The target is an FHA domain-containing protein from Flavobacteriaceae, or possibly one domain of it. Its site is built from helices and neighbouring loops, and mixes aromatic side chains with polar and charged ones.

Target sequence: MTLIKKKNTFKTPQMIVDDIRYGFHRITSQNNPIYSITITNTGCKTTEELRFFLTNKLFNQINKDYKNSFEKLNYLFVIEYPTKVSMGNQIPDSCDVHTHIVLETTISPQHLEYYIQTTFKNPNIHIEDITKRDDKNEYVNYLIKQKDLLTNDNYNYKISI

Starting minibinder, 63 residues: MKLPTQEEIEQIKELIETDPFVREGFDHFVAKTGNTDPEAFARFLKKFMGRMLRAILRRLKAR

This is the structural model for those sequences.
Amino acid sequence: MTLIKKKNTFKTPQMIVDDIRYGFHRITSQNNPIYSITITNTGCKTTEELRFFLTNKLFNQINKDYKNSFEKLNYLFVIEYPTKVSMGNQIPDSCDVHTHIVLETTISPQHLEYYIQTTFKNPNIHIEDITKRDDKNEYVNYLIKQKDLLTNDNYNYKISI
Amino acid sequence: MKLPTQEEIEQIKELIETDPFVREGFDHFVAKTGNTDPEAFARFLKKFMGRMLRAILRRLKAR
């Protein structure tokens, strides 16, 4: 019996960059507010751990609270290593990782901050409304600045549309 | 489905007038549903956002 395997799509760093640019365009083309969210001091030590907190705790809780009624939650995030680590020859097994999120939502920044603060123990949070920024293309370059480290195997990005 | 108690409804009404976090949540509910009744907001919180409802009610006790 031949089992049909689900294809595991290999992506180069450039293909991942193209995915992020496309996802960013899709998210920022919507009519709702667009937020840039930076979370540092996450307490997470690996990209896999932070990806889990973002996906399975933060966004899952928001989706549970708002499902069926009010809000589509379209987002992308990248997870970054500290600058010293990103410039080094090897990625350590454990280091402080942080994230940049682009999120389309009608949920207010004060309520977004509530969800982030209940997900992470003592996070440093910066939320910026980028809905009307003229320099959005320059902003996406900020998201991909560690592009050579972006892989599915490093768990360091997600696009949810 | 559990309905909010009368005490919970009155607490929500007070917080809508006195707490910007709760007011902002109520205004969002009104914008999305067109329903301006604070009791309807309390029912929505109880049915769909129980963790948020408990967090909101704790804000009154923390004063």
């Amino acid at each position: 019996m031949t089992l049909i395997k689900k294809k595991n799509t290999f992506k180069t760093p450039q293909m991942i960059v193209d995915d992020i640019r496309y996802g960013f365009h899709r998210i920022t083309s919507q009519n709702n507010p667009i937020y840039s969210i930076t979370i540092t001091n996450t307490g997470c030590k690996t990209t896999e751990e932070l990806r889990f907190f973002l996906t399975n705790k933060l966004f899952n809780q928001i989706n549970k609270d708002y499902k069926n009624s009010f809000e589509k939650l379209n987002y992308l995030f990248v997870i970054e290593y500290p600058t010293k680590v990103s410039m080094g020859n090897q990625i350590p097994d454990s280091c402080d990782v942080h994230t940049h999120i682009v999120l389309e939502t009608t949920i207010s920044p004060q309520h977004l901050e509530y969800y982030i603060q209940t997900t992470f123990k003592n996070p440093n949070i910066h939320i910026e409304d980028i809905t009307k920024r003229d320099d959005k293309n320059e902003y996406v370059n900020y998201l991909i600045k560690q592009k050579d480290l972006l892989t599915n195997d490093n768990y360091n990005y997600k696009i949810s549309i | 489905m559990k309905l909010p108690t009368q005490e919970e409804i009155e607490q929500i009404k007070e917080l809508i007038e006195t707490d910007p976090f709760v007011r902002e949540g109520f205004d969002h509910f009104v914008a999305k549903t067109g329903n301006t009744d604070p009791e309807a907001f309390a029912r929505f919180l109880k049915k769909f956002m129980g963790r948020m409802l408990r967090a909101i009610l704790r804000r009154l006790k923390a004063r």

All structures and effects on binding here are computed, not measured.

At the start, binder helix 2 sets F21, E24, H28 and K32 against target residues including E71, T106, S108, Q110 and H111. Binder M49 lies on target D65 and Y66, and binder M52 on target Y114 and Y115. Each variant is made from the best design so far, the template, and compared with it.

Bearing F44→Y, the binder is predicted to bind much more strongly. In helix 3, the phenylalanine rests against target F70, whereas tyrosine hydrogen-bonds to the backbone of target D65. Binder G25 also gains a backbone hydrogen bond to target H111. The added hydroxyl plausibly helps seat the binder. This variant becomes the template.

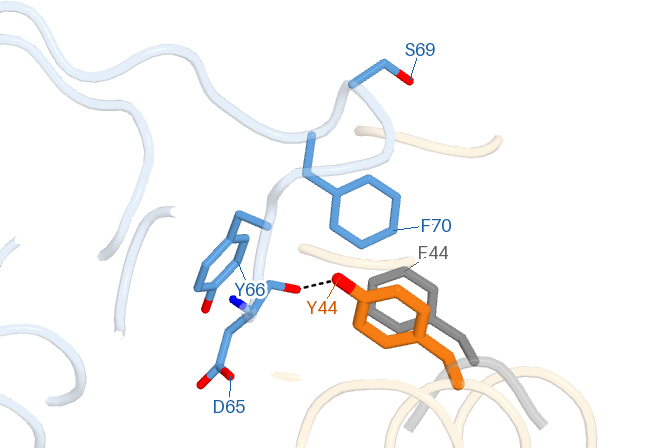
F44→Y near target D65, Y66 and F70, with the old side chain gray, the new one orange and target residues blue. Here and below, any dashes link polar atoms that lie close in one sampled model; the text follows the consensus of the predictions, so the two can differ.

Applied to the template, F21→K/K32→S strongly disfavors predicted binding. Binder F21 lies against target Q110, H111 and Y114, while binder K32 forms a salt bridge with target E71 and a hydrogen bond with T106. The variant cannot be placed reliably on the target. Losing the ring, the salt bridge or both could be responsible.

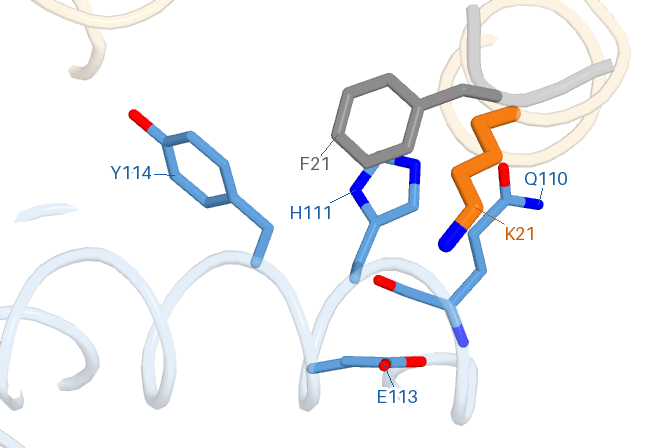
F21→K overlaid on the template's pose, with target Q110, H111 and Y114.

Introducing P20→S increases predicted affinity. Proline, early in helix 2, only grazes target Q110. Serine offers a hydroxyl and forms a hydrogen bond with that glutamine, which probably explains the gain. S20 is carried forward.

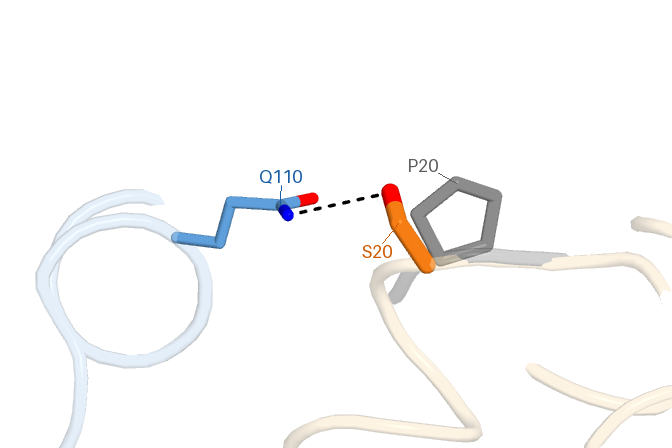
P20→S beside target Q110.

The E24→Q variant, modelled on the target, seems a weaker binder. The amide keeps the glutamate's hydrogen bonds to target S108 and Q110 and adds packing against both, but binder M52 loses its backbone hydrogen bond to target Y114. That loss, or the removal of negative charge, may outweigh the extra contact. The template keeps E24.

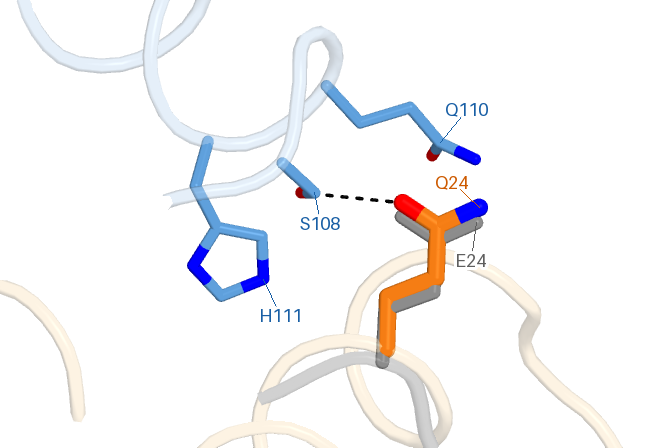
E24→Q with target S108, Q110 and H111.

With S20→N/F21→N, the binder is expected to bind far less strongly. In the template, the serine bonds to target Q110 and the phenylalanine covers Q110, H111 and Y114. With two asparagines, no dependable complex emerges. A small amide is probably a poor substitute for the ring, though neither edit is tested alone.

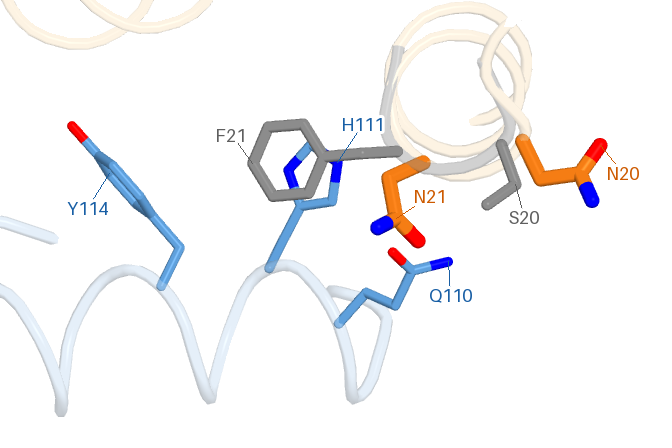
S20→N/F21→N overlaid on the template's pose, with target Q110, H111 and Y114.

On the same template, M49→N sharply disfavors computed binding. From a binder loop, methionine reaches target D65 and Y66; the shorter, polar asparagine touches only D65. Hydrogen bonds from binder Y44 to target D65 and from binder M52 to target Y114 also disappear. Nonpolar packing on the Y66 ring may therefore steady the surrounding interface.

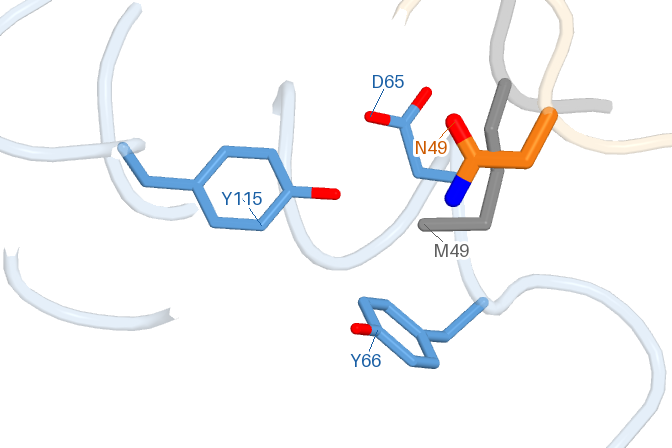
M49→N with target D65, Y66 and Y115.

Introducing F21→I/F48→W greatly decreases predicted affinity. The original rings meet target Q110, H111 and Y114 from position 21, and target N68 from position 48 in helix 3. The variant has no convincing placement. Branched isoleucine may fail to mimic a flat ring, or tryptophan may be too bulky.

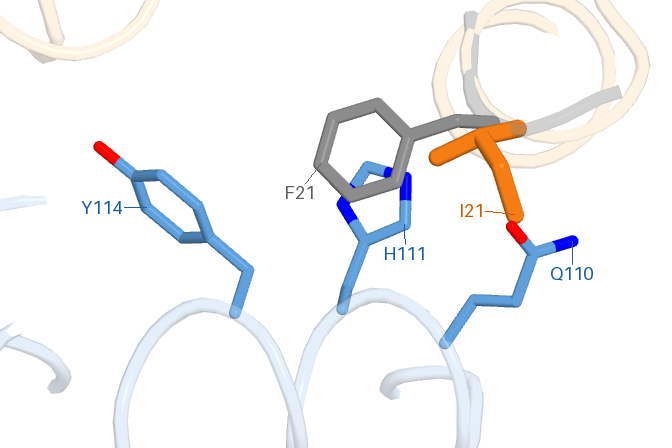
F21→I overlaid on the template's pose, with target Q110, H111 and Y114.

Modelled with the target, F21→N/K32→H appears a far weaker binder, with no settled orientation. Asparagine removes the ring that meets target H111 and Y114. Histidine, shorter than lysine and mostly uncharged, is unlikely to keep the salt bridge to target E71. Their separate costs are unknown, and neither edit is kept.

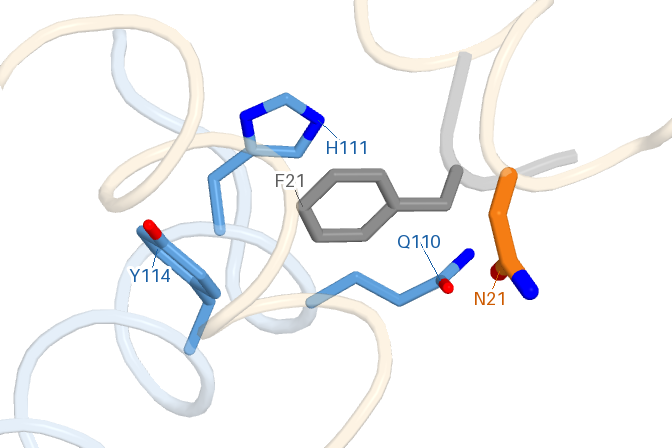
F21→N overlaid on the template's pose, with target Q110, H111 and Y114.

Bearing F48→N/L53→F, the binder is predicted to bind more strongly. Position 48 goes from packing against target N68 to brushing D65 and N68, and position 53, in helix 4, has no lasting target contact before or after. Binder Y44 even loses its hydrogen bond to target D65. The contacts do not explain this gain, and both edits enter the template together.

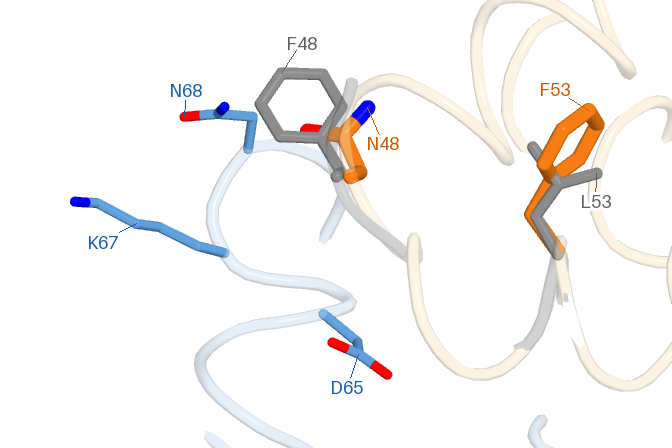
F48→N/L53→F with target D65, K67 and N68.

Applied to this new template, H28→S/N48→R strongly disfavors predicted binding. Binder H28 sits against target Y66 and T106 and hydrogen-bonds to T106, while binder N48 makes only glancing contact. The variant's position on the target is uncertain. Serine may be too short to replace histidine, but the long, charged arginine could also contribute.

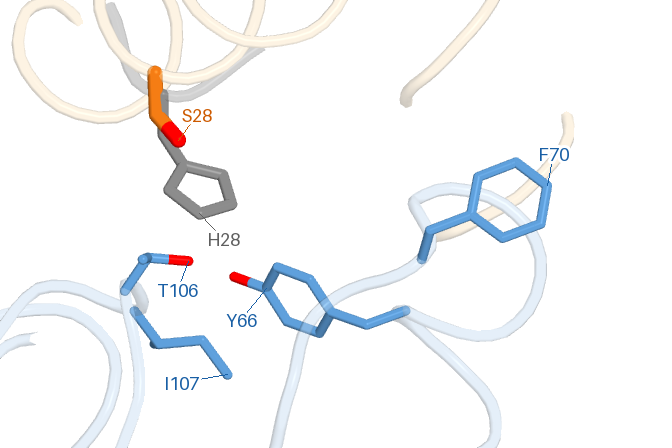
H28→S with target Y66, F70 and T106.

Introducing E24→D/L60→Y raises computed affinity. Aspartate keeps the charge and the hydrogen bonds to target S108 and Q110 while packing against S108, and binder S20 gains a backbone hydrogen bond to target Q110. Neither residue at position 60, in helix 4, touches the target consistently. The shorter acid may draw helix 2 closer, although its effect is not isolated. Both edits are carried forward.

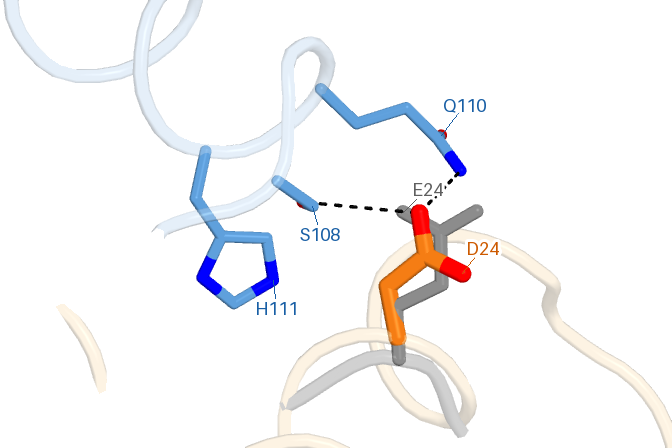
E24→D with target S108, Q110 and H111.

The modelled G25→Y variant seems a much weaker binder. Glycine, in helix 2, lightly touches target H111 despite having no side chain. With tyrosine there is no reliable complex, which suggests that the helix passes too close to the target to admit a ring.

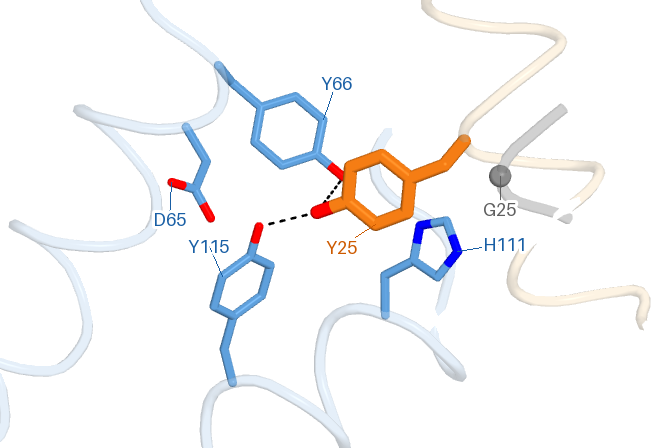
G25→Y with target D65, Y66, H111 and Y115.

Carrying F21→T/K32→Y, the binder is expected to bind far less strongly. Threonine offers little surface to target Q110, H111 and Y114, and tyrosine has no positive charge for target E71. Either change could explain why no credible bound arrangement is found.

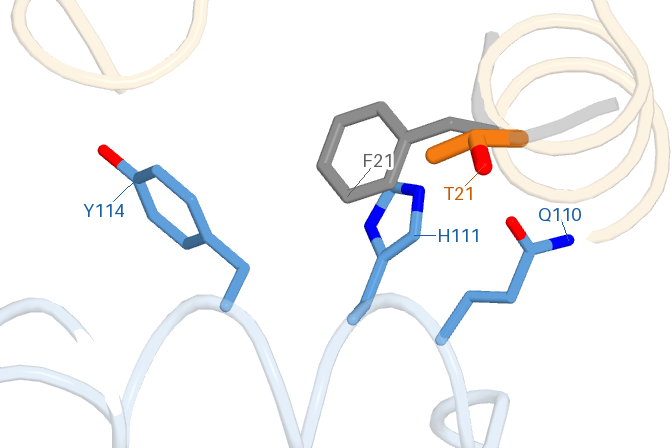
F21→T overlaid on the template's pose, with target Q110, H111 and Y114.

In the template, M52→D heavily disfavors predicted binding. This helix 4 methionine nestles among target H111, Y114 and Y115, with a backbone hydrogen bond to Y114. The aspartate variant cannot be positioned with confidence, probably because a short carboxylate fills the space poorly and is costly to bury among rings.

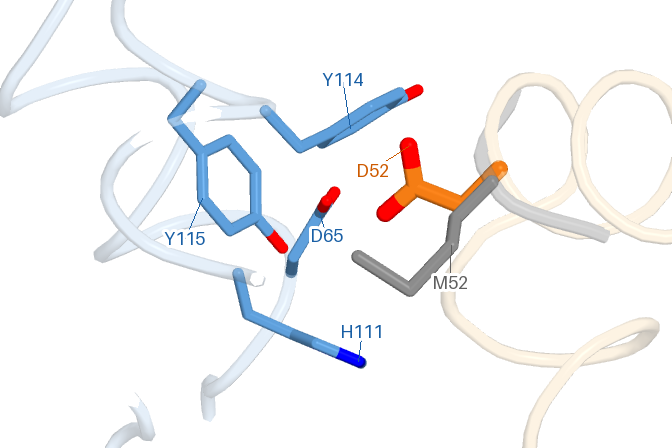
M52→D overlaid on the template's pose, with target H111, Y114 and Y115.

Introducing F21→Y greatly lowers predicted affinity. Only a hydroxyl is added to the ring that meets target Q110, H111 and Y114, yet a well-defined complex is lost. This single edit isolates position 21 and suggests a snug fit, with no room or partner for an extra polar group.

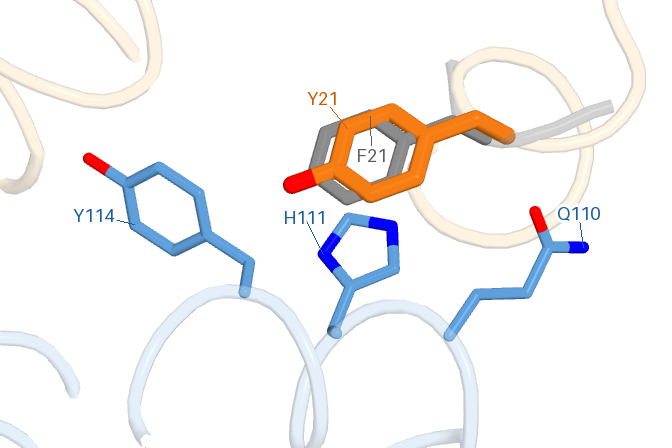
F21→Y with target Q110, H111 and Y114.

The H28→D variant, as modelled, appears a weaker binder. Histidine's packing against target Y66 and T106 dwindles to light contact, and its hydrogen bond to T106 is gone. Aspartate presumably lacks the reach and flat surface to do both jobs. H28 stays.

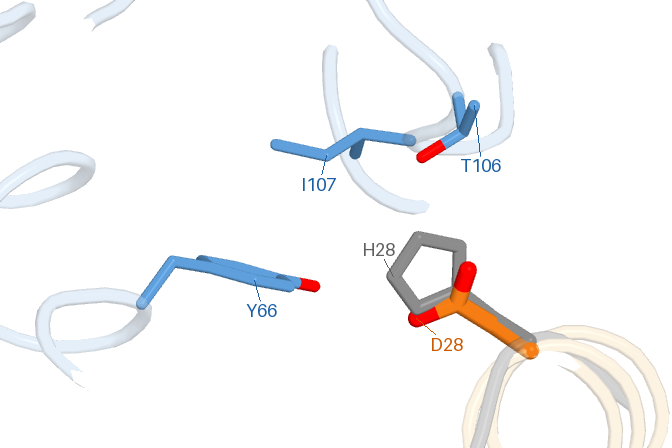
H28→D with target Y66, T106 and I107.

Bearing N48→H/R51→Q, the binder is predicted to bind less strongly. Histidine exchanges faint contacts with target K64 and D65 for a hydrogen bond to N68, and binder Y44 regains its bond to the backbone of target D65. In helix 4, position 51 loses its charge and skims target Y114 and T118 instead of Q61 and Y114. These contacts leave the decline unexplained: added hydrogen bonds need not improve a design.

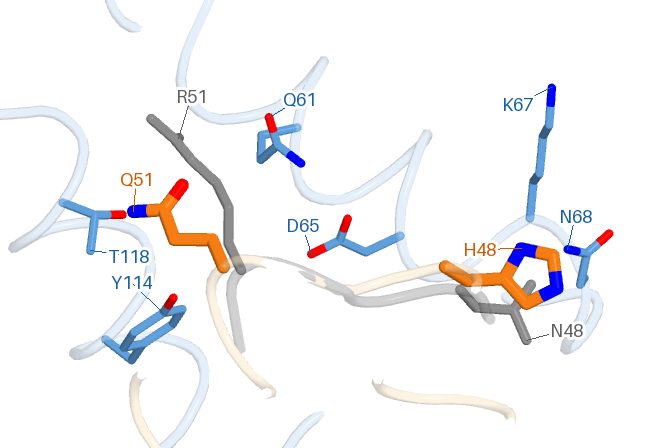
N48→H/R51→Q with target Q61, D65, N68, Y114 and T118.

The best design overall carries P20→S/E24→D/F44→Y/F48→N/L53→F/L60→Y. Its interface is modelled with confidence, and it is predicted to bind far more strongly than the start.

Final sequence: MKLPTQEEIEQIKELIETDSFVRDGFDHFVAKTGNTDPEAFARYLKKNMGRMFRAILRRYKAR

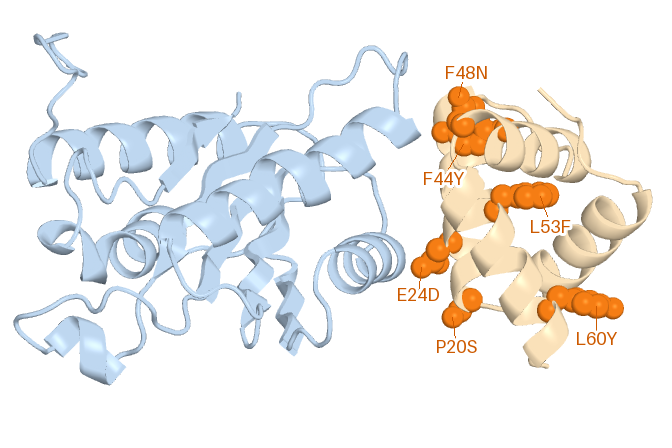
The final complex, with the target pale blue, the binder pale orange and side chains that differ from the start as orange spheres.

The predictions favor a binder that meets the target's rings with nonpolar side chains: F21 against target Q110, H111 and Y114, M52 among target H111, Y114 and Y115, and M49 on target D65 and Y66. Around these, helix 2 supplies polar partners: serine at 20 for target Q110, an acid at 24 for S108 and Q110, histidine at 28 for Y66 and T106, and lysine at 32 for E71, though that lysine is never edited alone. Tyrosine is favored over phenylalanine at binder position 44, even though its hydrogen bond does not persist.

The predictions argue against replacing binder F21, even with tyrosine, and against a bulky ring at 25, a neutral amide at 24, aspartate at 28, or a short polar or charged side chain at 49 or 52.